# Nanobody variants against the enamine deaminase RidA

The target was the enamine deaminase RidA (YjgF/YER057c/UK114 family) from Actinomycetes.

Target sequence: MSTNRQNISSGSPREPVLGYSRAVRVGNLVFVAGTTSGGIGEDAESQTREIFTRISKALEQAGASYEDVVRTRVYLTHLARDFDAVGAVHGEIFGEIRPVTATIGVSELASPDVLVEVEVDAVLA

Starting nanobody, numbered sequentially along the chain: DVQLQASGGGSVQAGGSLRLSCVASQNISDANEMGWYRQVPGSQRERVALIIGRSILYAGSVEGRFTISRDNAKNSIYLQMNNLKPEDSAVYYCRAWIRGDYWGQGTQVTVSS

The predicted pose of the binder on its target:
């Protein structure tokens, strides 16, 4: 079952301070940490698009791709306002893959400018 | 700041082929998301093909018939469209996300039955 573990870094200096990894791979399982746009994008749609480019890089470092994603979790600070725009971006990527998904409204994320955060789980064949 | 110019559209009979090209005004080697979208008048623009990271994703209606590719040396992306059907008729737009959203002006594809 547990064979090897690979902790994947984004290079952020906060990782060792807060004790987290960008992604972790254990065998054929991949977990990508909650990801924000890093200040890119003025609205939820553009933040989500940047988030998915960042998540794609983390998946690649773990030897995975979006085709391997089985679960997404989406956190929005303005659920009613941003649900459709964020959902459309998600659908552009996952329309054929169709992972299980939760989209959840939260009161705050890391700063007031952060409208969207996304985490994903993947299972390699 | 990035300009995208789409070309290669035209009229073909059903079963025919076209190759669309999209040339960027600057180096696209760092772009992690690039794609082709299409729009029929009165409808929303839909994703046809997308490169994001090492994932290549197609709309179900075009899978097996269309192939997206990129050539970083020419700052270009392409859409090879084979076995075209009348329902493929639309204006086709290229798009790139490079820390910002950039769209080409579109190229018309018309497939006659």
């Amino acid at each position: 079952m547990s064979t090897n573990r690979q902790n994947i870094s984004s290079g952020s200096p906060r990782e060792p301070v807060l004790g987290y990894s960008r992604a972790v791979r254990v065998g054929n399982l991949v977990f990508v940490a909650g990801t924000t746009s890093g200040g890119i994008g003025e609205d939820a749609e553009s933040q989500t698009r940047e988030i998915f480019t960042r998540i794609s890089k983390a998946l690649e470092q773990a030897g995975a791709s979006y085709e391997d994603v089985v679960r997404t979790r989406v956190y929005l600070t303005h659920l009613a306002r941003d649900f459709d725009a964020v959902g459309a971006v998600h659908g552009e990527i996952f329309g054929e893959i169709r992972p299980v998904t939760a989209t959840i409204g939260v009161s705050e994320l890391a700063s007031p400018d952060v409208l969207v955060e996304v985490e994903v789980d993947a299972v390699l064949a | 700041d990035v300009q995208l110019q789409a070309s290669g559209g035209g009229s073909v009979q059903a079963g025919g082929s076209l190759r669309l090209s999209c040339v960027a005004s600057q180096n696209i080697s760092d772009a992690n998301e690039m794609g082709w979208y299409r729009q029929v008048p009165g409808s929303q623009r839909e994703r046809v093909a997308l490169i994001i990271g090492r994932s290549i994703l197609y709309a179900g209606s075009v899978e097996g018939r269309f192939t997206i590719s990129r050539d970083n040396a020419k700052n270009s992306i392409y859409l090879q469209m084979n076995n075209l059907k009348p329902e493929d008729s639309a204006v086709y737009y290229c798009r790139a996300w490079i820390r910002g959203d950039y769209w080409g002006q579109g190229t018309q594809v018309t497939v006659s039955s």

All structures and binding outcomes described here came from computation, and none was measured.

## Variant 1

With Ser55Gln, Tyr58Asp and Ala59Asn in CDR2, the nanobody was predicted to bind far worse than the starting design, which remained the template. Ser55 had packed against the target's Tyr66 and hydrogen-bonded to its backbone and to Glu67, while the other two residues only grazed target Glu96. The variant could not be placed reliably, and the three effects could not be separated.

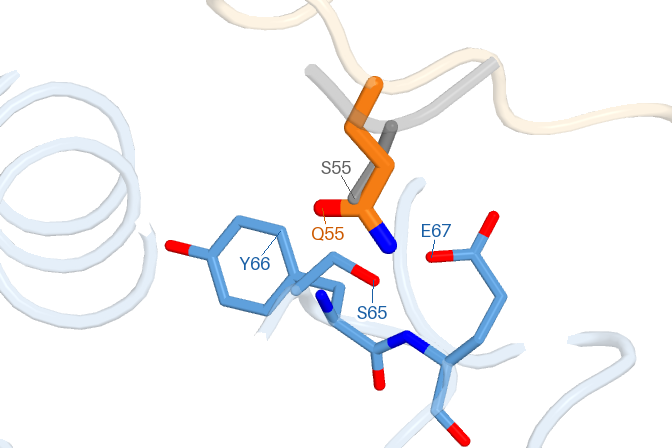
Ser55Gln, laid onto the earlier pose by target Ser65, Tyr66 and Glu67, with the old side chain gray, the new one orange and the target blue. Dashes in these pictures mark polar contacts in a single prediction; a bond that most other predictions lack is treated as absent in the text.

## Variant 2

Ser29Phe and Glu33Met in CDR1, together with Arg99Gly in CDR3, gave a variant predicted to bind better, and it became the template. Glu33 had formed a salt bridge with the target's Arg49 but also sat near the like-charged Glu92. Met33 lay against target Arg49 and Thr53, so neutral packing may have been worth more than that mixed charge environment. Binder Arg95 stopped packing on Arg49. Positions 29 and 99 made little or no contact before or after, though no single mutation could be credited.

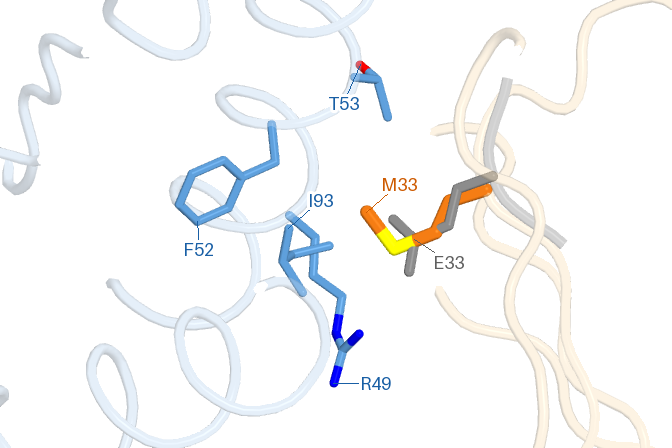
Glu33Met among target Arg49, Phe52, Thr53 and Ile93.

## Variant 3

Leu50Phe in CDR2 was predicted to bind far worse. Leu50 had only brushed the target's Glu92 and Ile93, whereas the phenylalanine packed against Ile93. That added contact did not explain the result, although a rigid ring may have been hard to accommodate.

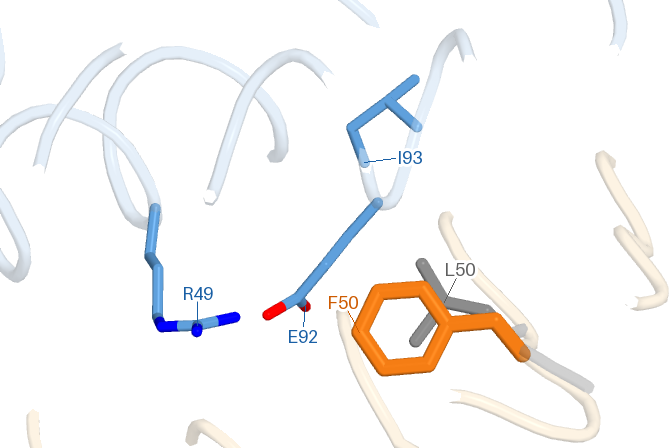
Leu50Phe near target Arg49, Glu92 and Ile93.

## Variant 4

The CDR2 mutation Gly53Thr made predicted binding worse. The glycine had hardly reached the target, while the threonine hydrogen-bonded to target Ser56 and Glu60 and packed on Ser56 and Lys57. Binder Ile52 gained a backbone hydrogen bond to Ser56 but left target Phe52, and binder Ser55 lost its hold on Tyr66. The new side chain seemed to shift the loop away from more valuable contacts.

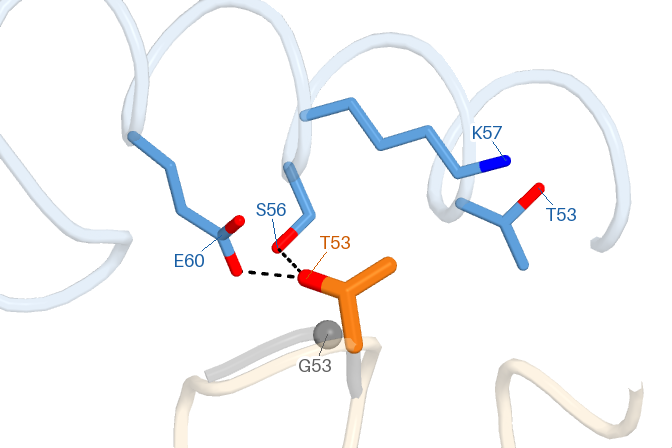
Gly53Thr facing target Thr53, Ser56, Lys57 and Glu60.

## Variant 5

Trp97Leu in CDR3 was predicted to bind far worse. The tryptophan had spread over the target's helical Ser46, Arg49 and Glu50 and hydrogen-bonded to Glu50. Leucine, smaller and without a side-chain donor, scarcely reached Arg49. Binder Arg95 regained its packing on Arg49, apparently a poor substitute for the broad indole ring.

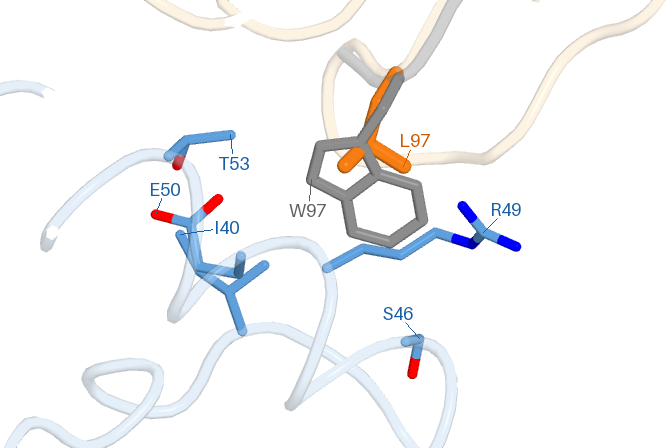
Trp97Leu with target Ile40, Ser46, Arg49, Glu50 and Thr53.

## Variant 6

Combining Ser55Lys, Leu57Tyr and Trp97Glu left the nanobody predicted to bind far worse, with no dependable pose. In the template, Ser55 held the target's Tyr66, Leu57 rested on Glu67 and Ile93, and Trp97 covered the patch around Arg49. A glutamate at 97 might have been repelled by target Glu50, but any of the three could have been responsible.

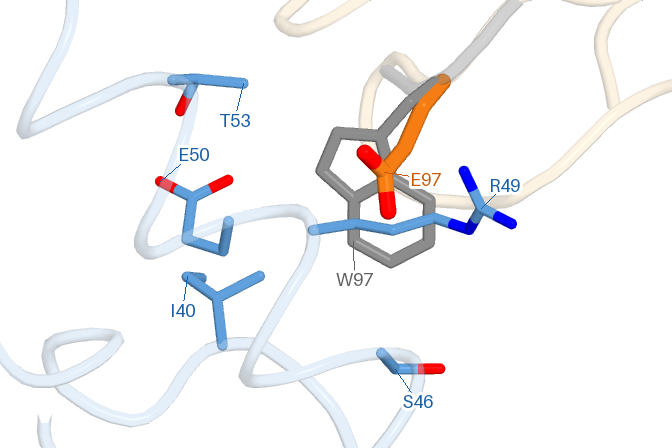
Trp97Glu, laid onto the earlier pose near target Ser46, Arg49 and Glu50.

## Variant 7

The variant carrying Asn32His, Met33Thr and Leu57Asn was predicted to bind far worse, and its position on the target was uncertain. Asn32 and Met33 had both leaned on target Thr53, with Met33 also on Arg49. Shorter, polar residues at 33 and 57 plausibly gave up nonpolar packing, though neither was tested alone.

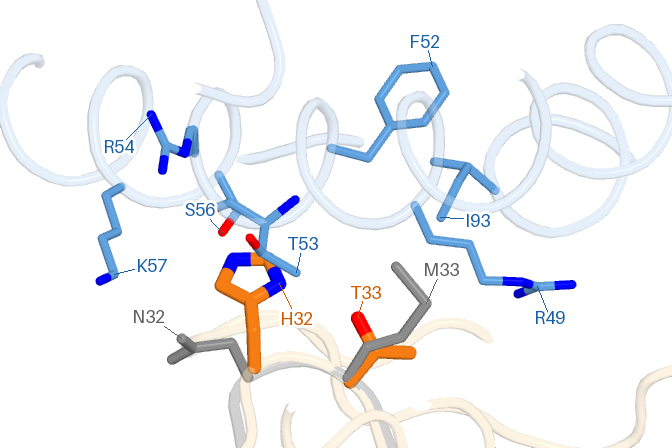
Asn32His and Met33Thr, laid onto the earlier pose near target Arg49, Phe52, Thr53 and Lys57.

## Variant 8

For Ser55Trp alone, the prediction was far worse binding. No trustworthy pose emerged. Serine had sat close enough to hydrogen-bond to the backbone of target Tyr66, which probably left no room for an indole. The variants containing glutamine or lysine here were consistent with such a size limit.

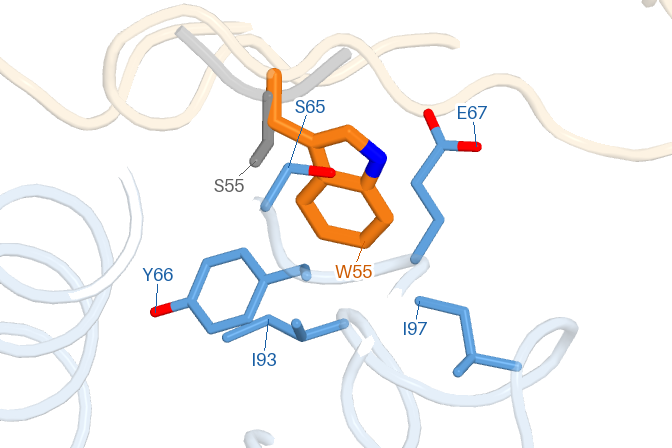
Ser55Trp by target Ser65, Tyr66, Glu67, Ile93 and Ile97.

## Variant 9

Arg95Asp, a charge reversal in CDR3, was predicted to bind far worse and yielded no reliable complex. Arg95 had formed salt bridges with the target's Glu45 and Glu92, despite the nearby positive charge of target Arg49. An aspartate would be expected to turn both attractions into repulsion.

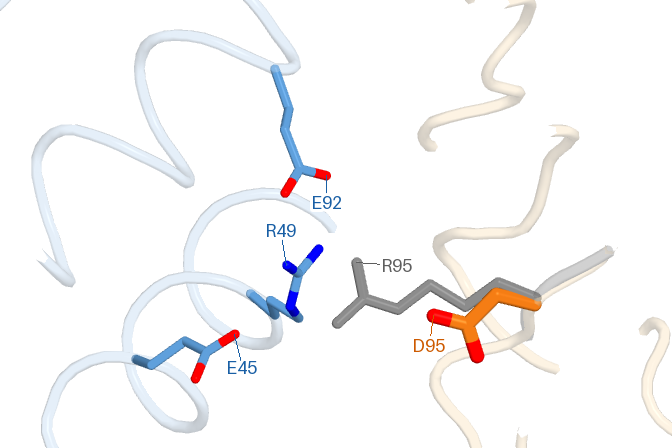
Arg95Asp, laid onto the earlier pose among target Glu45, Arg49 and Glu92.

## Variant 10

With Arg54Gly in CDR2, predicted binding was far worse and the pose was unresolved. Arg54 had engaged the target's Glu60 through packing, a salt bridge and a backbone hydrogen bond. Glycine removed the side chain behind the first two and may also have loosened the loop.

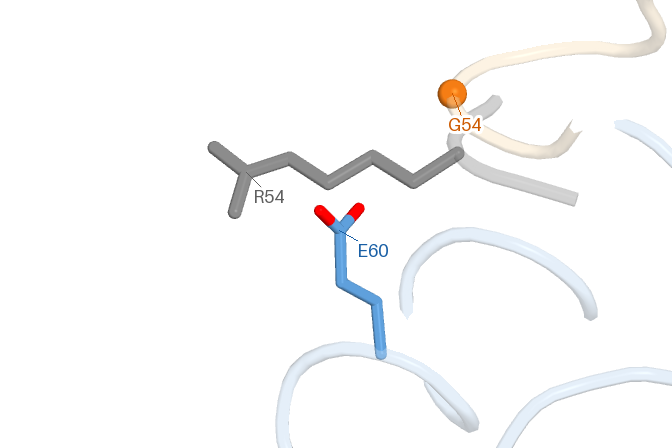
Arg54Gly opposite target Glu60.

## Variant 11

Leu57Tyr, this time by itself, was predicted to bind far worse. The variant had no well-defined placement. Leucine had fitted against the target's Glu67 and Ile93, where a longer ring with a polar tip was probably a poor match. This mutation alone could have accounted for the outcome of variant 6.

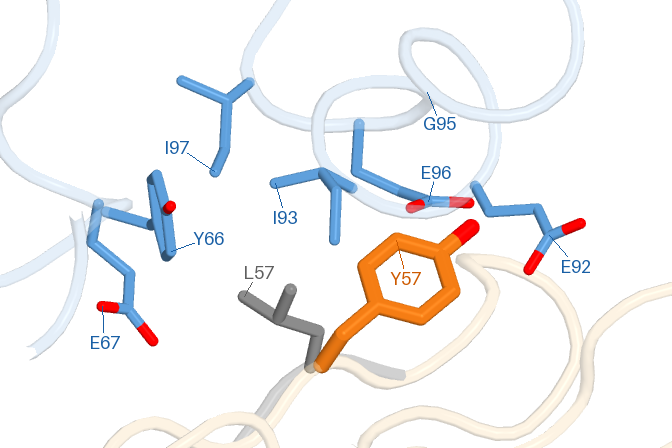
Leu57Tyr, laid onto the earlier pose near target Tyr66, Glu67, Ile93 and Glu96.

## Variant 12

Ser55Thr was predicted to bind about as well as the template, which was kept. Threonine gave up serine's hydrogen bond and packing with target Tyr66, making only glancing contact with Glu60, Ser65 and Tyr66. Binder Ile52 gained packing on target Ser56. Small size therefore seemed to matter more at 55 than that particular hydrogen bond.

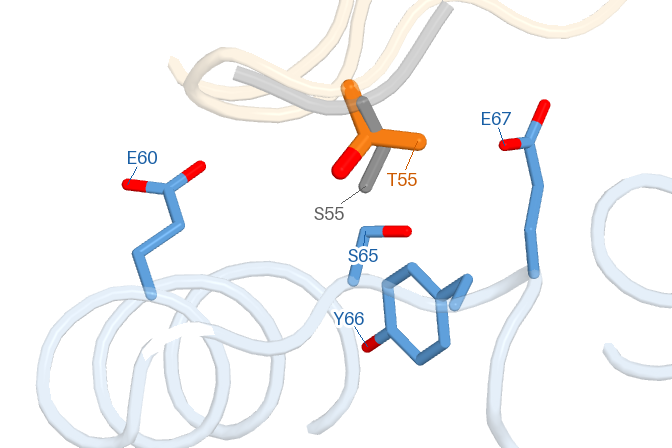
Ser55Thr beside target Glu60, Ser65, Tyr66 and Glu67.

## Variant 13

Together, Asn32Ser, Leu57Trp and Tyr58Phe were predicted to bind far worse. Ser32 kept only a trace of the contact with target Thr53, and Phe58 had no lasting contact. Trp57 packed on target Glu96 instead of Glu67 and Ile93.

Elsewhere, binder Met33 moved from target Thr53 to Ile93, and framework Tyr37 lost its hydrogen bond and packing with Glu92. New packing by binder Leu50 and Ile52 apparently did not compensate. A bulky ring at 57 may have displaced the interface, but it was not isolated.

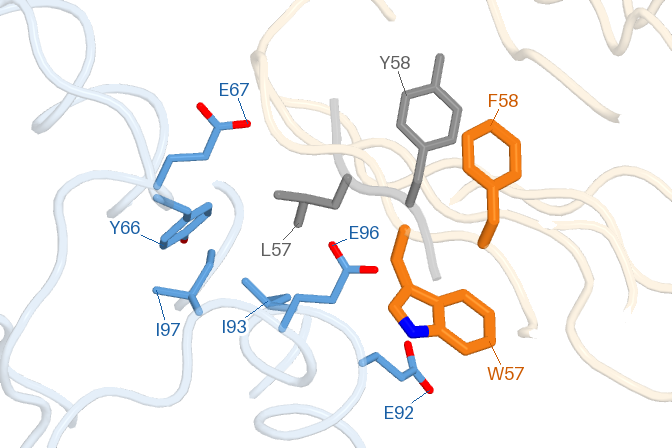
Leu57Trp and Tyr58Phe near target Glu67, Glu92, Ile93 and Glu96.

## Variant 14

Met33His made the predicted binding far worse. Histidine packed on target Arg49 and added hydrogen bonds to it, including its backbone, but left Thr53. Binder Ile52 and Arg54 gained contacts around target Ser56 and Lys57. Meanwhile the framework lost Tyr37's packing on target Glu92 and Arg47's salt bridge to Glu96, and Ser55 lost its hydrogen bond to Tyr66. The flexible methionine seemed to fit without forcing such a rearrangement.

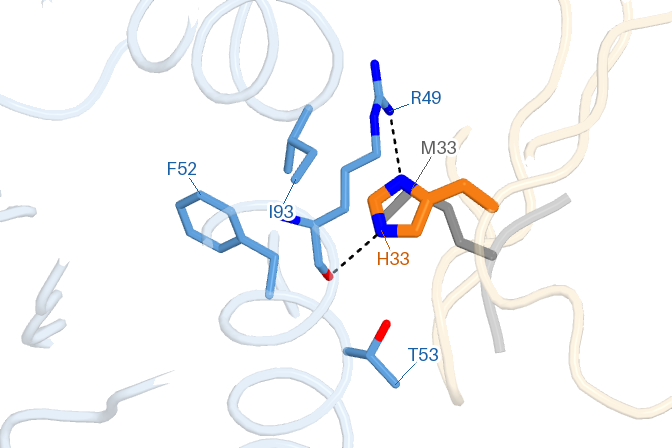
Met33His among target Arg49, Phe52, Thr53 and Ile93.

## Variant 15

Gly100Lys in CDR3 was predicted to bind better and became the new template. Neither glycine nor lysine made persistent contact with the target, so the contacts offered no explanation. A more restrained loop, or longer-range attraction to this acidic surface, was possible.

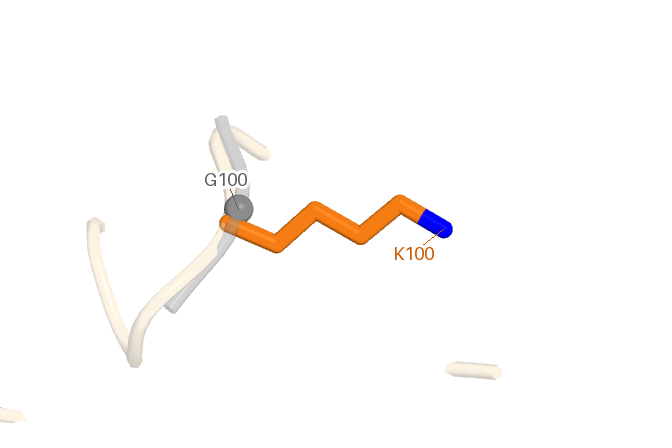
Gly100Lys, with no target residue close enough to be drawn.

## Variant 16

Against the new template, Arg54His was predicted to bind far worse. Histidine packed on the target's Lys57 and Glu60, hydrogen-bonded to Glu60 and bonded through its backbone to Ser56, but made no salt bridge. Binder Asn32 traded packing on target Thr53 for new contacts with Arg49, Glu50 and Thr53, while Met33 left Thr53 and Tyr37 lost its hydrogen bond to Glu92. As with glycine, the result suggested that Glu60 needed a long, positively charged partner.

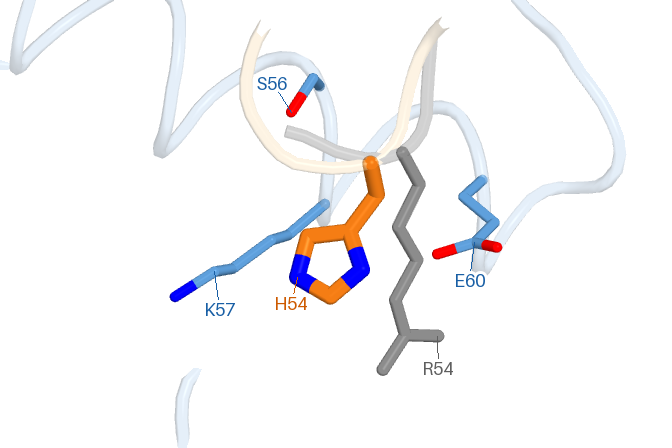
Arg54His by target Ser56, Lys57 and Glu60, with the old binder laid onto the new pose.

## Variant 17

Far worse binding was predicted for Asp101Ala in CDR3. The aspartate had only skimmed target Arg49, and the alanine only skimmed Glu45. Binder Asn32 and Ile52 gained hydrogen bonds, as did Arg47, but Arg47 lost its salt bridge to target Glu96, and the packing of Met33 on Thr53 and of Tyr37 on Glu92 disappeared. These scattered changes suggested an indirect role for Asp101, perhaps in shaping CDR3.

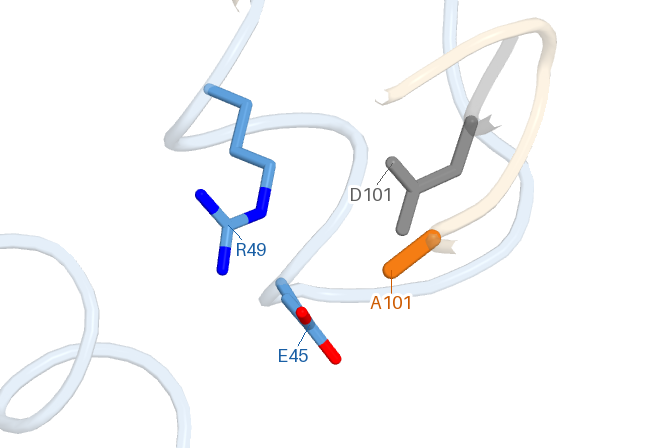
Asp101Ala near target Glu45 and Arg49.

## Variant 18

Arg54Glu, Leu57Tyr and Gly99Lys gave a variant predicted to bind far worse, without a credible pose. Glu54 put a negative charge where arginine had paired with target Glu60, and Tyr57 had already been unfavorable alone. Gly99 had lain at the fringe, by target Ile40 and Glu50, and the lysine's own effect could not be judged.

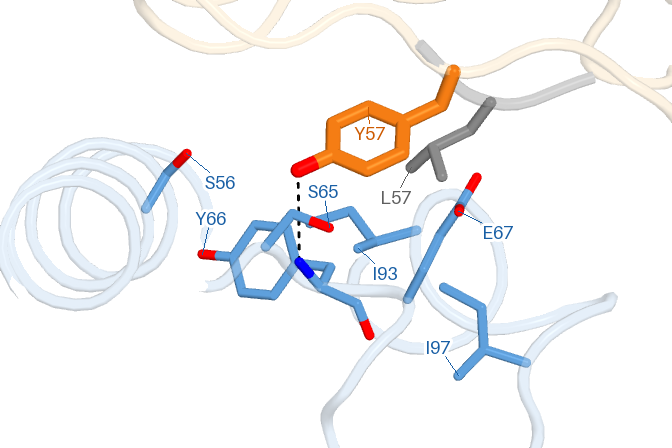
Leu57Tyr with target Tyr66, Glu67, Ile93 and Ile97.

## The final design

The best design was variant 15, carrying Ser29Phe, Glu33Met, Arg99Gly and Gly100Lys. It was predicted to bind far better than the starting nanobody, and its interface was modelled with confidence.

Final sequence: DVQLQASGGGSVQAGGSLRLSCVASQNIFDANMMGWYRQVPGSQRERVALIIGRSILYAGSVEGRFTISRDNAKNSIYLQMNNLKPEDSAVYYCRAWIGKDYWGQGTQVTVSS

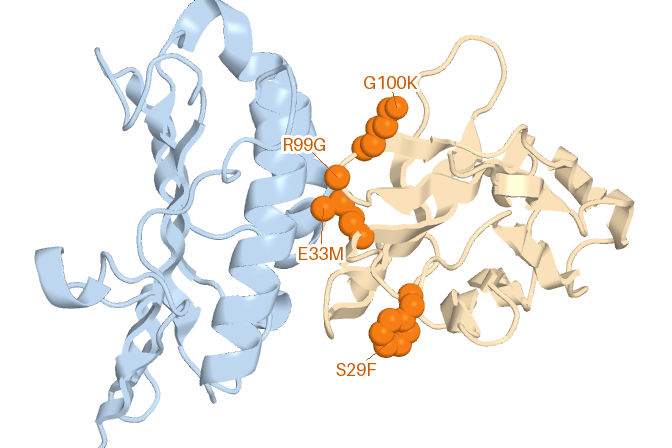
The final complex, with the target pale blue, the binder pale orange and the side chains that differ from the start as orange spheres.

## What the predictions favored

On this helical, glutamate-rich surface, the predictions favored binder arginines at 54, paired with target Glu60, and at 95, between Glu45 and Glu92. The framework added Arg47 against target Glu96 and Tyr37 against Glu92. Neither was mutated, but several weaker variants disturbed them.

The target patch around Arg49, Glu50 and Thr53 suited a broad, hydrogen-bonding tryptophan at binder position 97 and a flexible methionine at 33. Near target Phe52, Tyr66 and Ile93, the preferred arrangement was aliphatic Ile52 and Leu57, with a small serine or threonine at 55 and glycine at 53. At the margin, Lys100 and Asp101 were favored despite little direct contact.

The changes to avoid were aromatic rings at binder positions 50, 55 and 57, loss of positive charge at 54 or 95, and a smaller residue at 97. Extra hydrogen bonds at 33 or 53 did not improve predicted binding when established contacts were lost alongside them.